A phenylalanine set in a loop, with an isoleucine and an arginine just before it, marks this site on the beta/gamma crystallin 'Greek key' domain-containing protein of Conidiobolus coronatus. A 94-residue helical minibinder meets the loop with its first two helices.

Target sequence: MKFILILPTLITSLSSRHLERRADGDTLSLYEHSSYNGREWKFTPRIFCKTLDGDARNQASSAHWRVKAPRNFKVQFYTEDNCRGNMKEWPGDQRYEDQPSNFGADGINDVIKSFRLVQQD

Starting binder: SMTMTELNAKFHEVLIKYGPDKDLDELHFEIILSEEENAGESPEERKKKMAKVVVEFLEELRKNPKSEEEKKNAEIMLEKVKEIIEEAIREAQQ

This is the structural model for those sequences.
């Protein structure tokens, strides 16, 4: 009987699905090279500053994101830890193809140390 | 009085210093849900509801810590967040 084995799987899947939906909902990728090329580093974007402490620190040349929040957010990138220093920002709902493909043109290539979402009123 | 932006900045400074990344990701989601539910409320009600979400989240961390360090950090965050809330209340009464 196949139905008996489904119940334990469904319970585990429902718990994992809830957490997975939050992890899959909003994404932000930093890329080593311009035009979304090279190594990719994936993050869950959030309103709390994320200081880069791994391989992506000072390495980002482009970024792509999907932000599903119903309010108008900005995505902010900073040149210092803890969302300090020089800042550049884009609309969170910016069209995917219009998101920053060349941080060099934005003046922050290879100097990004932190990022966050900011909710606009 | 303290704006929503100022309140968020004060909370965030405390939370990023003491909060683990995984818990901050979860708290972000809870705050976004609260903002969606309260979008039509006054600025003062929105601040009150957001502060409540933060406090309740931190109380859960304190009650169910994964380590003694996490418990101590939750206690510190609660103390500092409550001080920020008291400051906001005092400013609203001026």
């Amino acid at each position: 009987m196949k139905f008996i084995l489904i119940l334990p799987t469904l319970i585990t899947s429902l718990s994992s699905r809830h957490l997975e939906r939050r992890a899959d909902g909003d994404t932000l990728s930093l890329y080593e090279h311009s035009s979304y090329n090279g190594r990719e580093w994936k993050f869950t974007p959030r309103i709390f500053c994320k200081t880069l402490d791994g391989d992506a620190r000072n390495q980002a040349s482009s970024a792509h994101w999907r932000v599903k929040a119903p309010r108008n957010f900005k995505v902010q990138f900073y040149t210092e830890d803890n969302c300090r220093g020089n800042m550049k920002e884009w609309p969170g709902d910016q069209r995917y193809e219009d998101q920053p493909s060349n941080f060099g043109a934005d003046g922050i290539n290879d100097v990004i140390k932190s990022f966050r979402l900011v909710q606009q009123d | 009085s303290m704006t929503m932006t100022e309140l968020n900045a004060k909370f965030h400074e405390v939370l990023i210093k003491y909060g683990p990344d995984k818990d901050l990701d979860e708290l972000h989601f809870e705050i976004i849900l609260s903002e969606e539910e309260n979008a039509g409320e006054s600025p003062e009600e929105r601040k009150k509801k957001m502060a409540k979400v933060v406090v309740e989240f931190l109380e859960e961390l304190r009650k169910n810590p994964k380590s003694e360090e996490e418990k101590k950090n939750a206690e510190i965050m609660l103390e500092k967040v409550k001080e920020i809330i008291e400051e906001a209340i005092r400013e609203a009464q001026q």

All structures and outcomes here are computed, not measured, with each effect judged by comparing how modelled interfaces score. Each variant makes substitutions in the parent sequence, the best binder so far, and is compared with it.

## Variant 1

In helix 2, Asp21 forms salt bridges with target Arg46 and Lys50, and Phe29 rests against target Arg22. What follows from changing Asp21 to Gln and Phe29 to Gln?

Prediction: The variant scores below the parent sequence, and its placement is uncertain. Losing an acid beside basic residues is a plausible cause, though the substitutions are not separated.

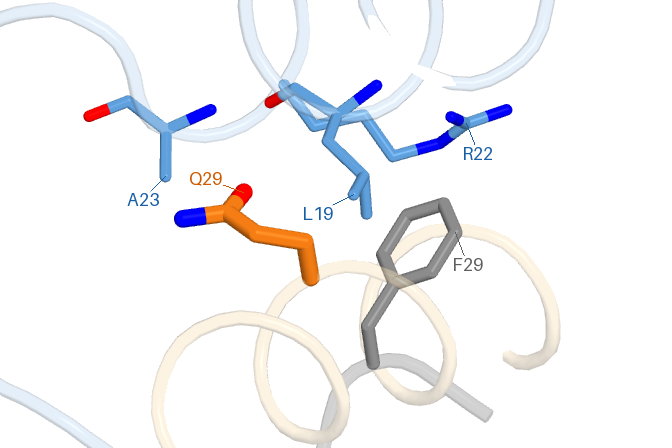
Phe29 to Gln near target Leu19, Arg22 and Ala23, with the old side chain gray, the new one orange and target residues blue. The close-ups each come from a single predicted structure, whose polar contacts are dashed; only those that persist from model to model count as bonds in the text.

## Variant 2

His12 in helix 1 lies against target Ile47 and Phe48 and hydrogen-bonds to the Ile47 backbone, while Lys22 in helix 2 has no lasting contact. How do His12 to Asp and Lys22 to Glu fare?

Prediction: This pair scores far above the parent sequence, and both are carried forward. Asp12 touches target Phe48, hydrogen-bonds to the backbone of target Cys49 and forms a salt bridge with target Arg116. The binder shifts, bringing its Met4 and Asn8 to target Gln119. Since Glu22 finds no steady partner, the new charge pair at Asp12 is the likelier explanation.

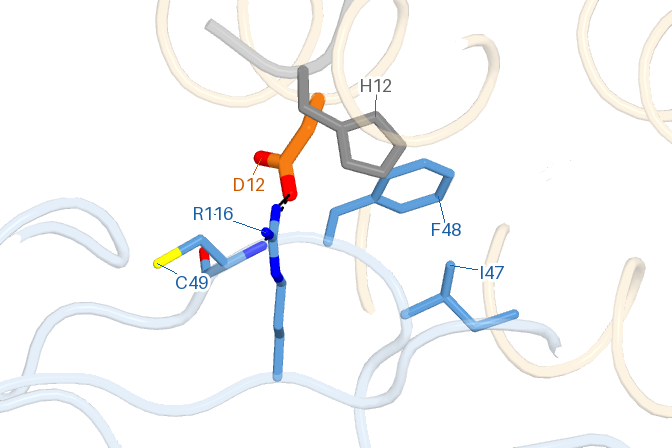
His12 to Asp with target Ile47, Phe48, Cys49 and Arg116.

## Variant 3

Met4 in helix 1 touches target Gln119 and Asp121, Glu26 in helix 2 hydrogen-bonds to target His18, and the loop residue Asn38 grazes target Asn72. What happens with Met4 to Lys, Glu26 to Phe and Asn38 to Arg?

Prediction: With no reliable docking, the variant scores far below the parent sequence. Phenylalanine cannot keep the glutamate's hydrogen bond, which may be part of the cost.

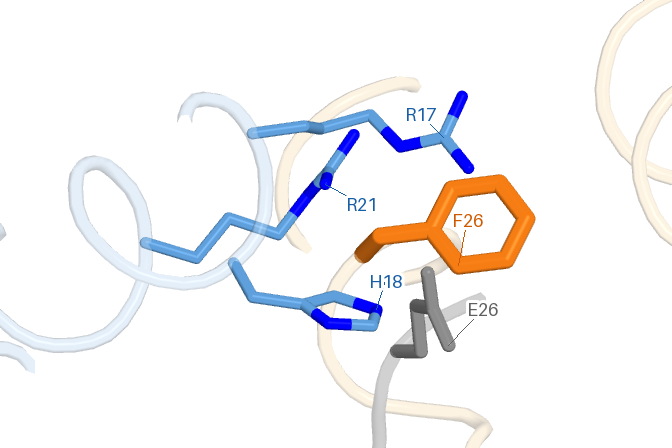
Glu26 to Phe beside target Arg17, His18 and Arg21.

## Variant 4

Along helix 2, Asp25 pairs with target Arg46, His28 hydrogen-bonds to the target backbone at Pro45 and Ile47, and Ile31 contacts target Ile47 and Phe48. What do Asp25 to Tyr, His28 to Phe and Ile31 to Ser do?

Prediction: Together they score far below the parent sequence, leaving the binder's position unresolved. A charge, a hydrogen-bonding ring and a hydrophobic side chain disappear at once, and any could matter.

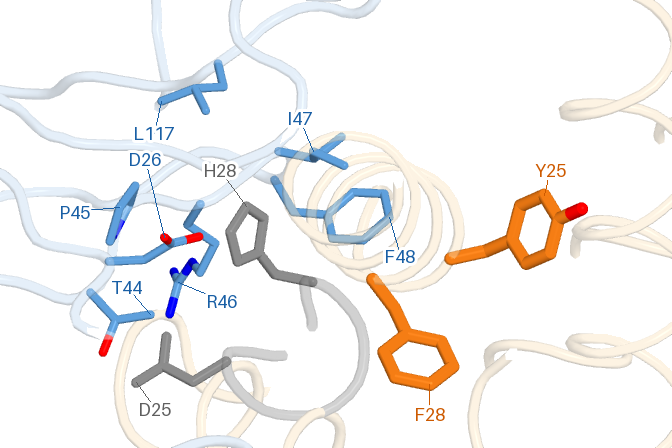
His28 to Phe and Asp25 to Tyr around target Pro45, Arg46, Ile47 and Phe48.

## Variant 5

In helix 2, Glu35 hydrogen-bonds to target Asn72 and Gln119, and Glu36 touches target Lys68. Val54 in helix 3 has no regular target partner. Where do Glu35 to Met, Glu36 to Lys and Val54 to Ile leave the design?

Prediction: It scores about level with the parent sequence, which is retained. Met35 leans on target Gln119, Lys36 only brushes the target, and binder Thr5 and Asn8 gain hydrogen bonds to the target backbone. Gains and losses may cancel.

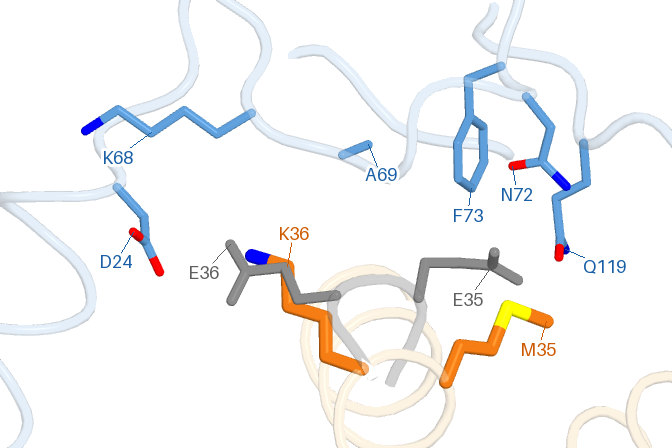
Glu35 to Met and Glu36 to Lys with target Lys68, Asn72 and Gln119.

## Variant 6

Asp12 pairs with target Arg116, while Leu24 and Phe29 in helix 2 touch target Arg46 and Arg21, respectively. How does the binder respond to Asp12 to Leu, Leu24 to Met and Phe29 to Leu?

Prediction: It scores far below the parent sequence and cannot be placed with confidence. Leucine can form neither the salt bridge nor the side-chain hydrogen bond of aspartate, a likely contributor.

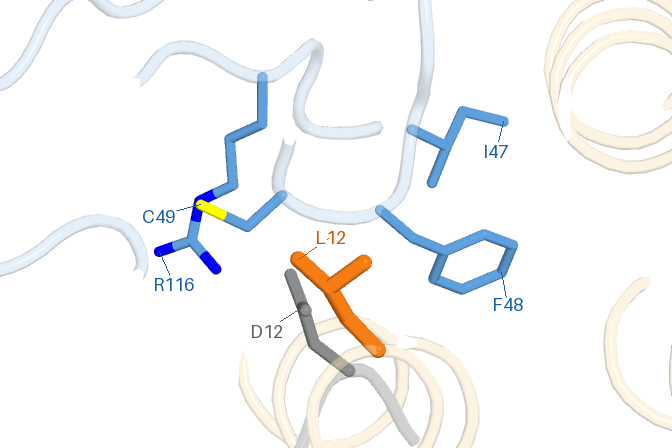
Asp12 to Leu facing target Phe48, Cys49 and Arg116.

## Variant 7

Asp12 bridges to target Arg116, and Asp21 to target Arg46 and Lys50. What is the effect of Asp12 to Gly with Asp21 to Ile?

Prediction: The result scores far below the parent sequence, without a dependable arrangement. The missing acids probably matter on this basic surface, and glycine may also loosen helix 1.

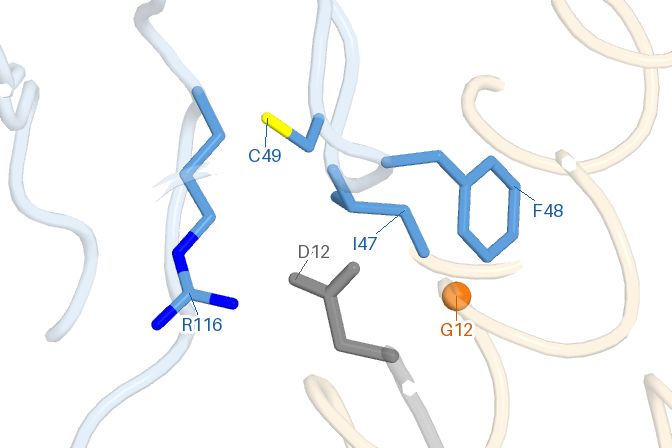
Asp12 to Gly near target Phe48, Cys49 and Arg116.

## Variant 8

Glu26 hydrogen-bonds to target His18. What comes of Glu26 to Asp, the same charge on a shorter side chain?

Prediction: This substitution scores below the parent sequence. Asp26 only skims target His18 and Arg21, suggesting that it lacks the reach for the hydrogen bond. Elsewhere, binder Asn8 trades target Gln119 for the backbone of target Ile47.

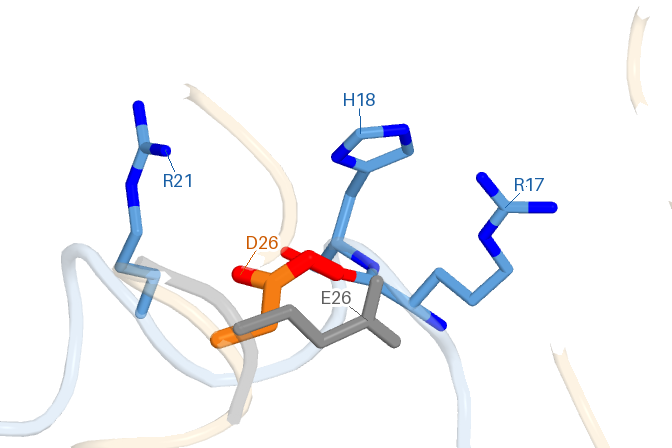
Glu26 to Asp with target Arg17, His18 and Arg21.

## Variant 9

On helix 2, Glu26 bonds to target His18, Glu30 grazes target Arg17, and Ile31 sits against target Ile47 and Phe48. How do Glu26 to Tyr, Glu30 to Leu and Ile31 to Lys compare?

Prediction: They score far below the parent sequence, and no clear docking emerges. Lysine's charge may suit the hydrophobic patch poorly, though losing Glu26 could also contribute.

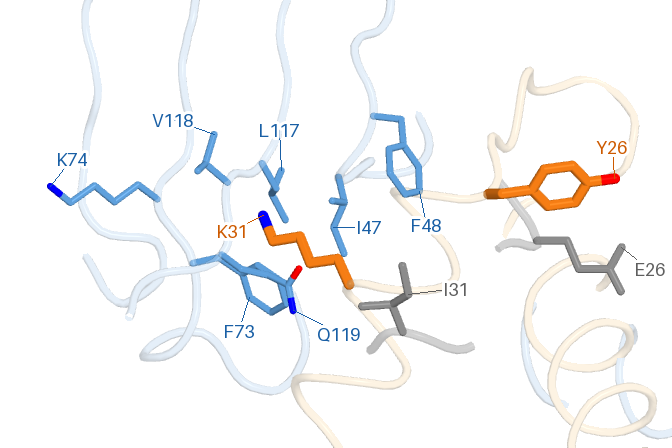
Glu26 to Tyr and Ile31 to Lys, with target Ile47, Phe48 and Phe73.

## Variant 10

Ile32 in helix 2 lies against target Lys68 and Phe73. What does Ile32 to Leu, a change of branching, do?

Prediction: Leucine here scores below the parent sequence. The binder shifts, Leu32 meets target Arg22 instead, and binder Glu35 loses its hydrogen bond to target Asn72. Shape seems to matter even when size is unchanged.

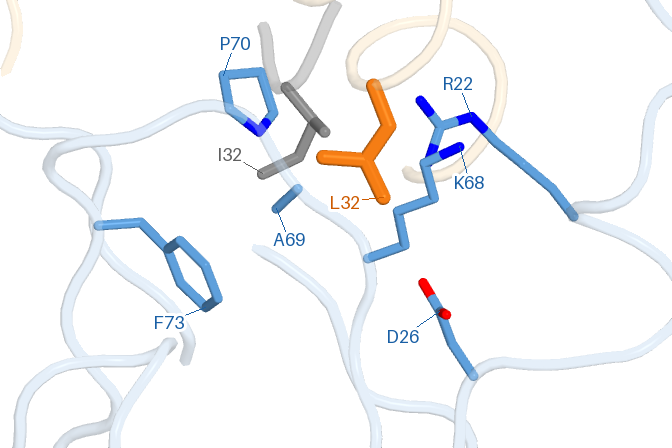
Ile32 to Leu among target Arg22, Lys68 and Phe73.

## Variant 11

Glu35 bonds to target Asn72 and Gln119, Glu36 touches target Lys68, and the binder's own Arg46, in helix 3, hydrogen-bonds to the backbone of target Gln120. What about Glu35 to Asp, Glu36 to Phe and Arg46 to Glu?

Prediction: The combination scores far below the parent sequence, with its placement in doubt. The new glutamate may repel the target's acidic end at Asp121, but no single cause is isolated.

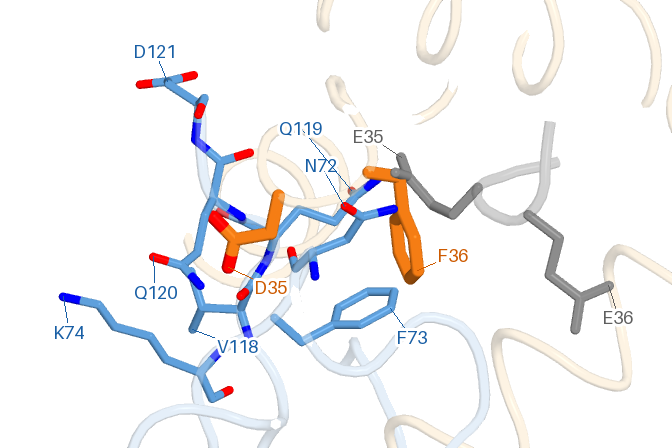
Glu35 to Asp and Glu36 to Phe near target Asn72, Phe73 and Gln119.

## Variant 12

Leu15 in helix 1 contacts target Phe48, and Asp25 touches target Thr44 while pairing with target Arg46. What follows from Leu15 to Phe and Asp25 to Ser?

Prediction: Lacking a settled position, this variant scores far below the parent sequence. Serine gives up the salt bridge, and the added ring may crowd target Phe48.

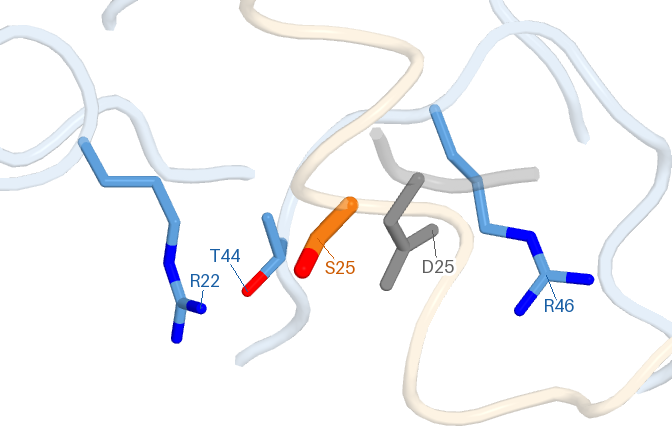
Asp25 to Ser beside target Arg22, Thr44 and Arg46.

## Variant 13

Asn8 in helix 1 hydrogen-bonds to target Gln119, and Leu27 in helix 2 rests on target Phe48. How do Asn8 to Asp and Leu27 to Tyr fare?

Prediction: The pair scores far below the parent sequence and yields no trustworthy complex. Aspartate lacks the amide's hydrogen-bond donor, and tyrosine may be too bulky, so either could be responsible.

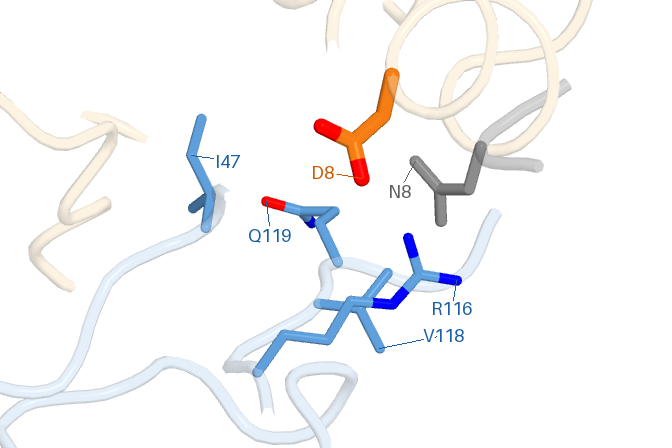
Asn8 to Asp with target Ile47, Val118 and Gln119.

## Variant 14

Glu13 in helix 1 lightly touches target Arg84, Leu24 lies along target Arg46, and Glu26 bonds to target His18. What happens with Glu13 to Ile, Leu24 to Ile and Glu26 to Leu?

Prediction: The design scores far below the parent sequence, and its contacts are uncertain. The lost hydrogen bond may contribute, as may putting branched isoleucines into the helices.

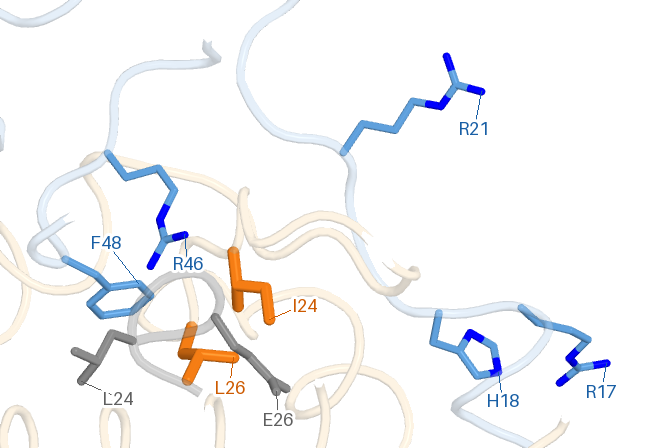
Glu26 to Leu and Leu24 to Ile near target His18, Arg46 and Phe48.

## Variant 15

Asn8 both touches and hydrogen-bonds to target Gln119. What does Asn8 to His do alone?

Prediction: It scores above the parent sequence and is carried forward. His8 keeps that hydrogen bond, adds bonds to the target backbone at Ile47 and Gln119, and lies against target Ile47 and Val118. The larger polar ring appears to span the gap between the target's loop and strand.

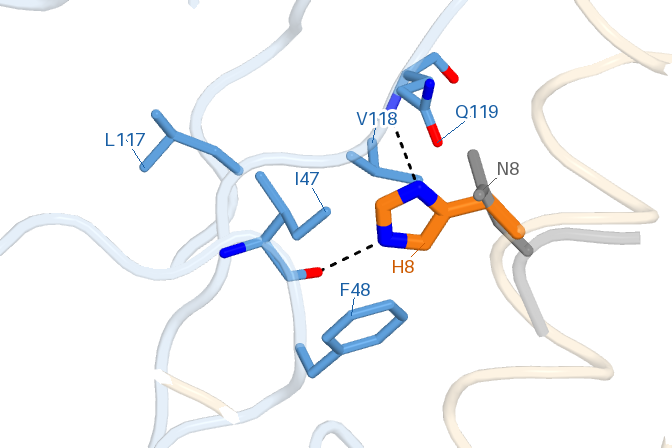
Asn8 to His among target Ile47, Val118 and Gln119.

## Variant 16

Ile16 in helix 1 contacts target Phe48, Cys49 and Asn82, and Ile31 contacts target Ile47 and Phe48. What is the effect of Ile16 to Val and Ile31 to Val?

Prediction: Although each removes only one carbon, the variant scores far below the parent sequence. Val16 no longer reaches target Asn82, nor Val31 target Phe48. Thinner packing is a likely reason, though neither substitution is tested alone.

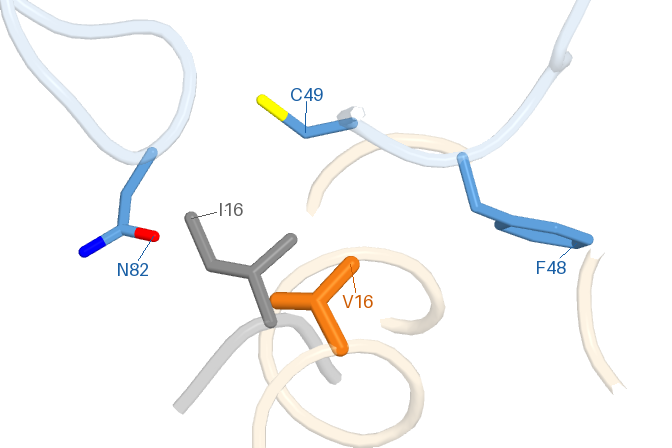
Ile16 to Val with target Phe48, Cys49 and Asn82.

## Variant 17

Ala9 in helix 1 grazes target Arg116, Ile31 touches target Ile47 and Phe48, and Glu35 bonds to target Asn72 and Gln119. Where do Ala9 to Leu, Ile31 to Val and Glu35 to Met lead?

Prediction: This set scores above the parent sequence, and all three are kept. Leu9 settles on target Val118, Val31 retains target Ile47, and Met35 just brushes target Gln119. The binder shifts, and its Thr3 and Thr5 engage target Asp121. Leucine's new hydrophobic contact may outweigh the losses, but the credit belongs to the set. Valine at 31 is evidently tolerable in this company.

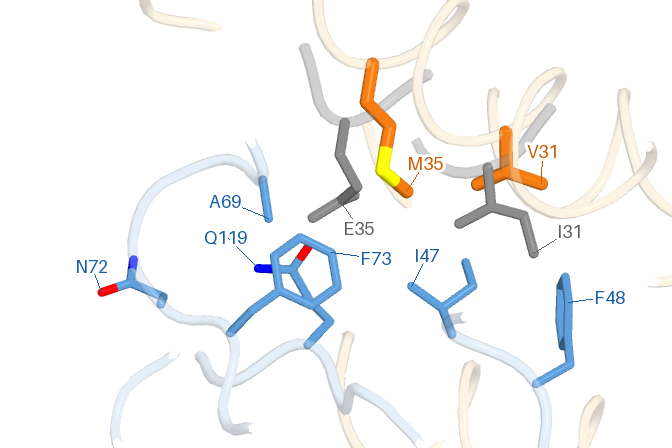
Glu35 to Met and Ile31 to Val with target Ile47, Phe48, Asn72 and Gln119.

## Variant 18

Phe29 now touches target Ala23 and Thr44, while its neighbour Glu30 and Glu60 in helix 3 have no lasting target contact. What comes of Phe29 to Val, Glu30 to Lys and Glu60 to Asp?

Prediction: The variant scores about the same as the parent sequence, which stays. None of the new residues steadily meets the target, so the ring at 29 appears to add little here.

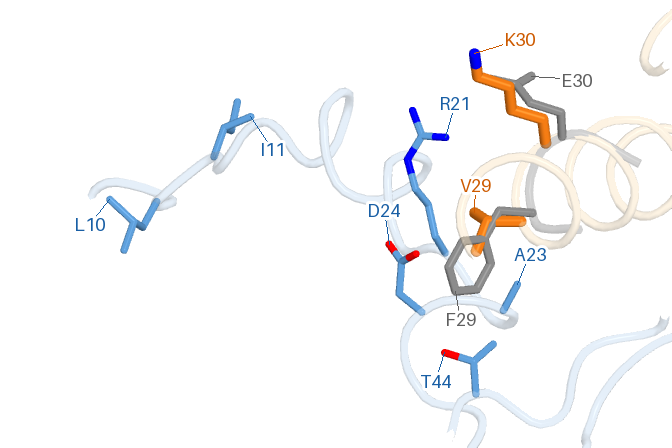
Phe29 to Val and Glu30 to Lys near target Arg21, Ala23 and Thr44.

## What this target wants

The best design is variant 17, which scores far above the starting binder and has a confidently predicted interface. It carries Asn8 to His, Ala9 to Leu, His12 to Asp, Lys22 to Glu, Ile31 to Val and Glu35 to Met.

Final binder: SMTMTELHLKFDEVLIKYGPDEDLDELHFEVILSMEENAGESPEERKKKMAKVVVEFLEELRKNPKSEEEKKNAEIMLEKVKEIIEEAIREAQQ

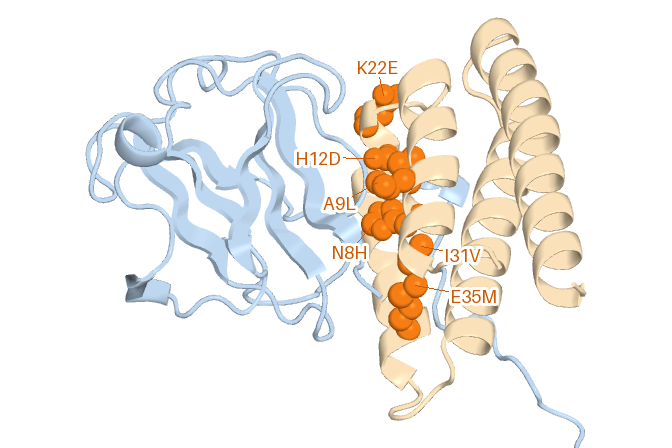
The whole final complex, with the target pale blue, the binder pale orange and side chains that differ from the start as orange spheres.

The predictions favor a hydrophobic centre edged with acids. Binder Leu15, Leu24 and Leu27 surround target Phe48, with Val31 on target Ile47, Leu9 on target Val118, Ile16 on target Cys49 and Asn82, and Ile32 on target Phe73. Among the acids, Asp12 pairs with target Arg116, Glu13 with target Arg84, Asp21 with target Arg46 and Lys50, and Asp25 with target Arg46. Histidines at binder positions 8 and 28 combine packing with hydrogen bonds to the backbone of target Ile47, while binder Thr5 bonds to the target's tail.

Binder positions 29 and 35 look more forgiving. The predictions argue against shortening Glu26 to Asp or changing Ile32 to Leu, each unfavorable alone. On the less direct evidence of combined substitutions, they also favor keeping the acids at 12, 21 and 25 and the full length of Ile16, and avoiding aromatic or polar replacements for the aliphatic side chains around target Ile47 and Phe48.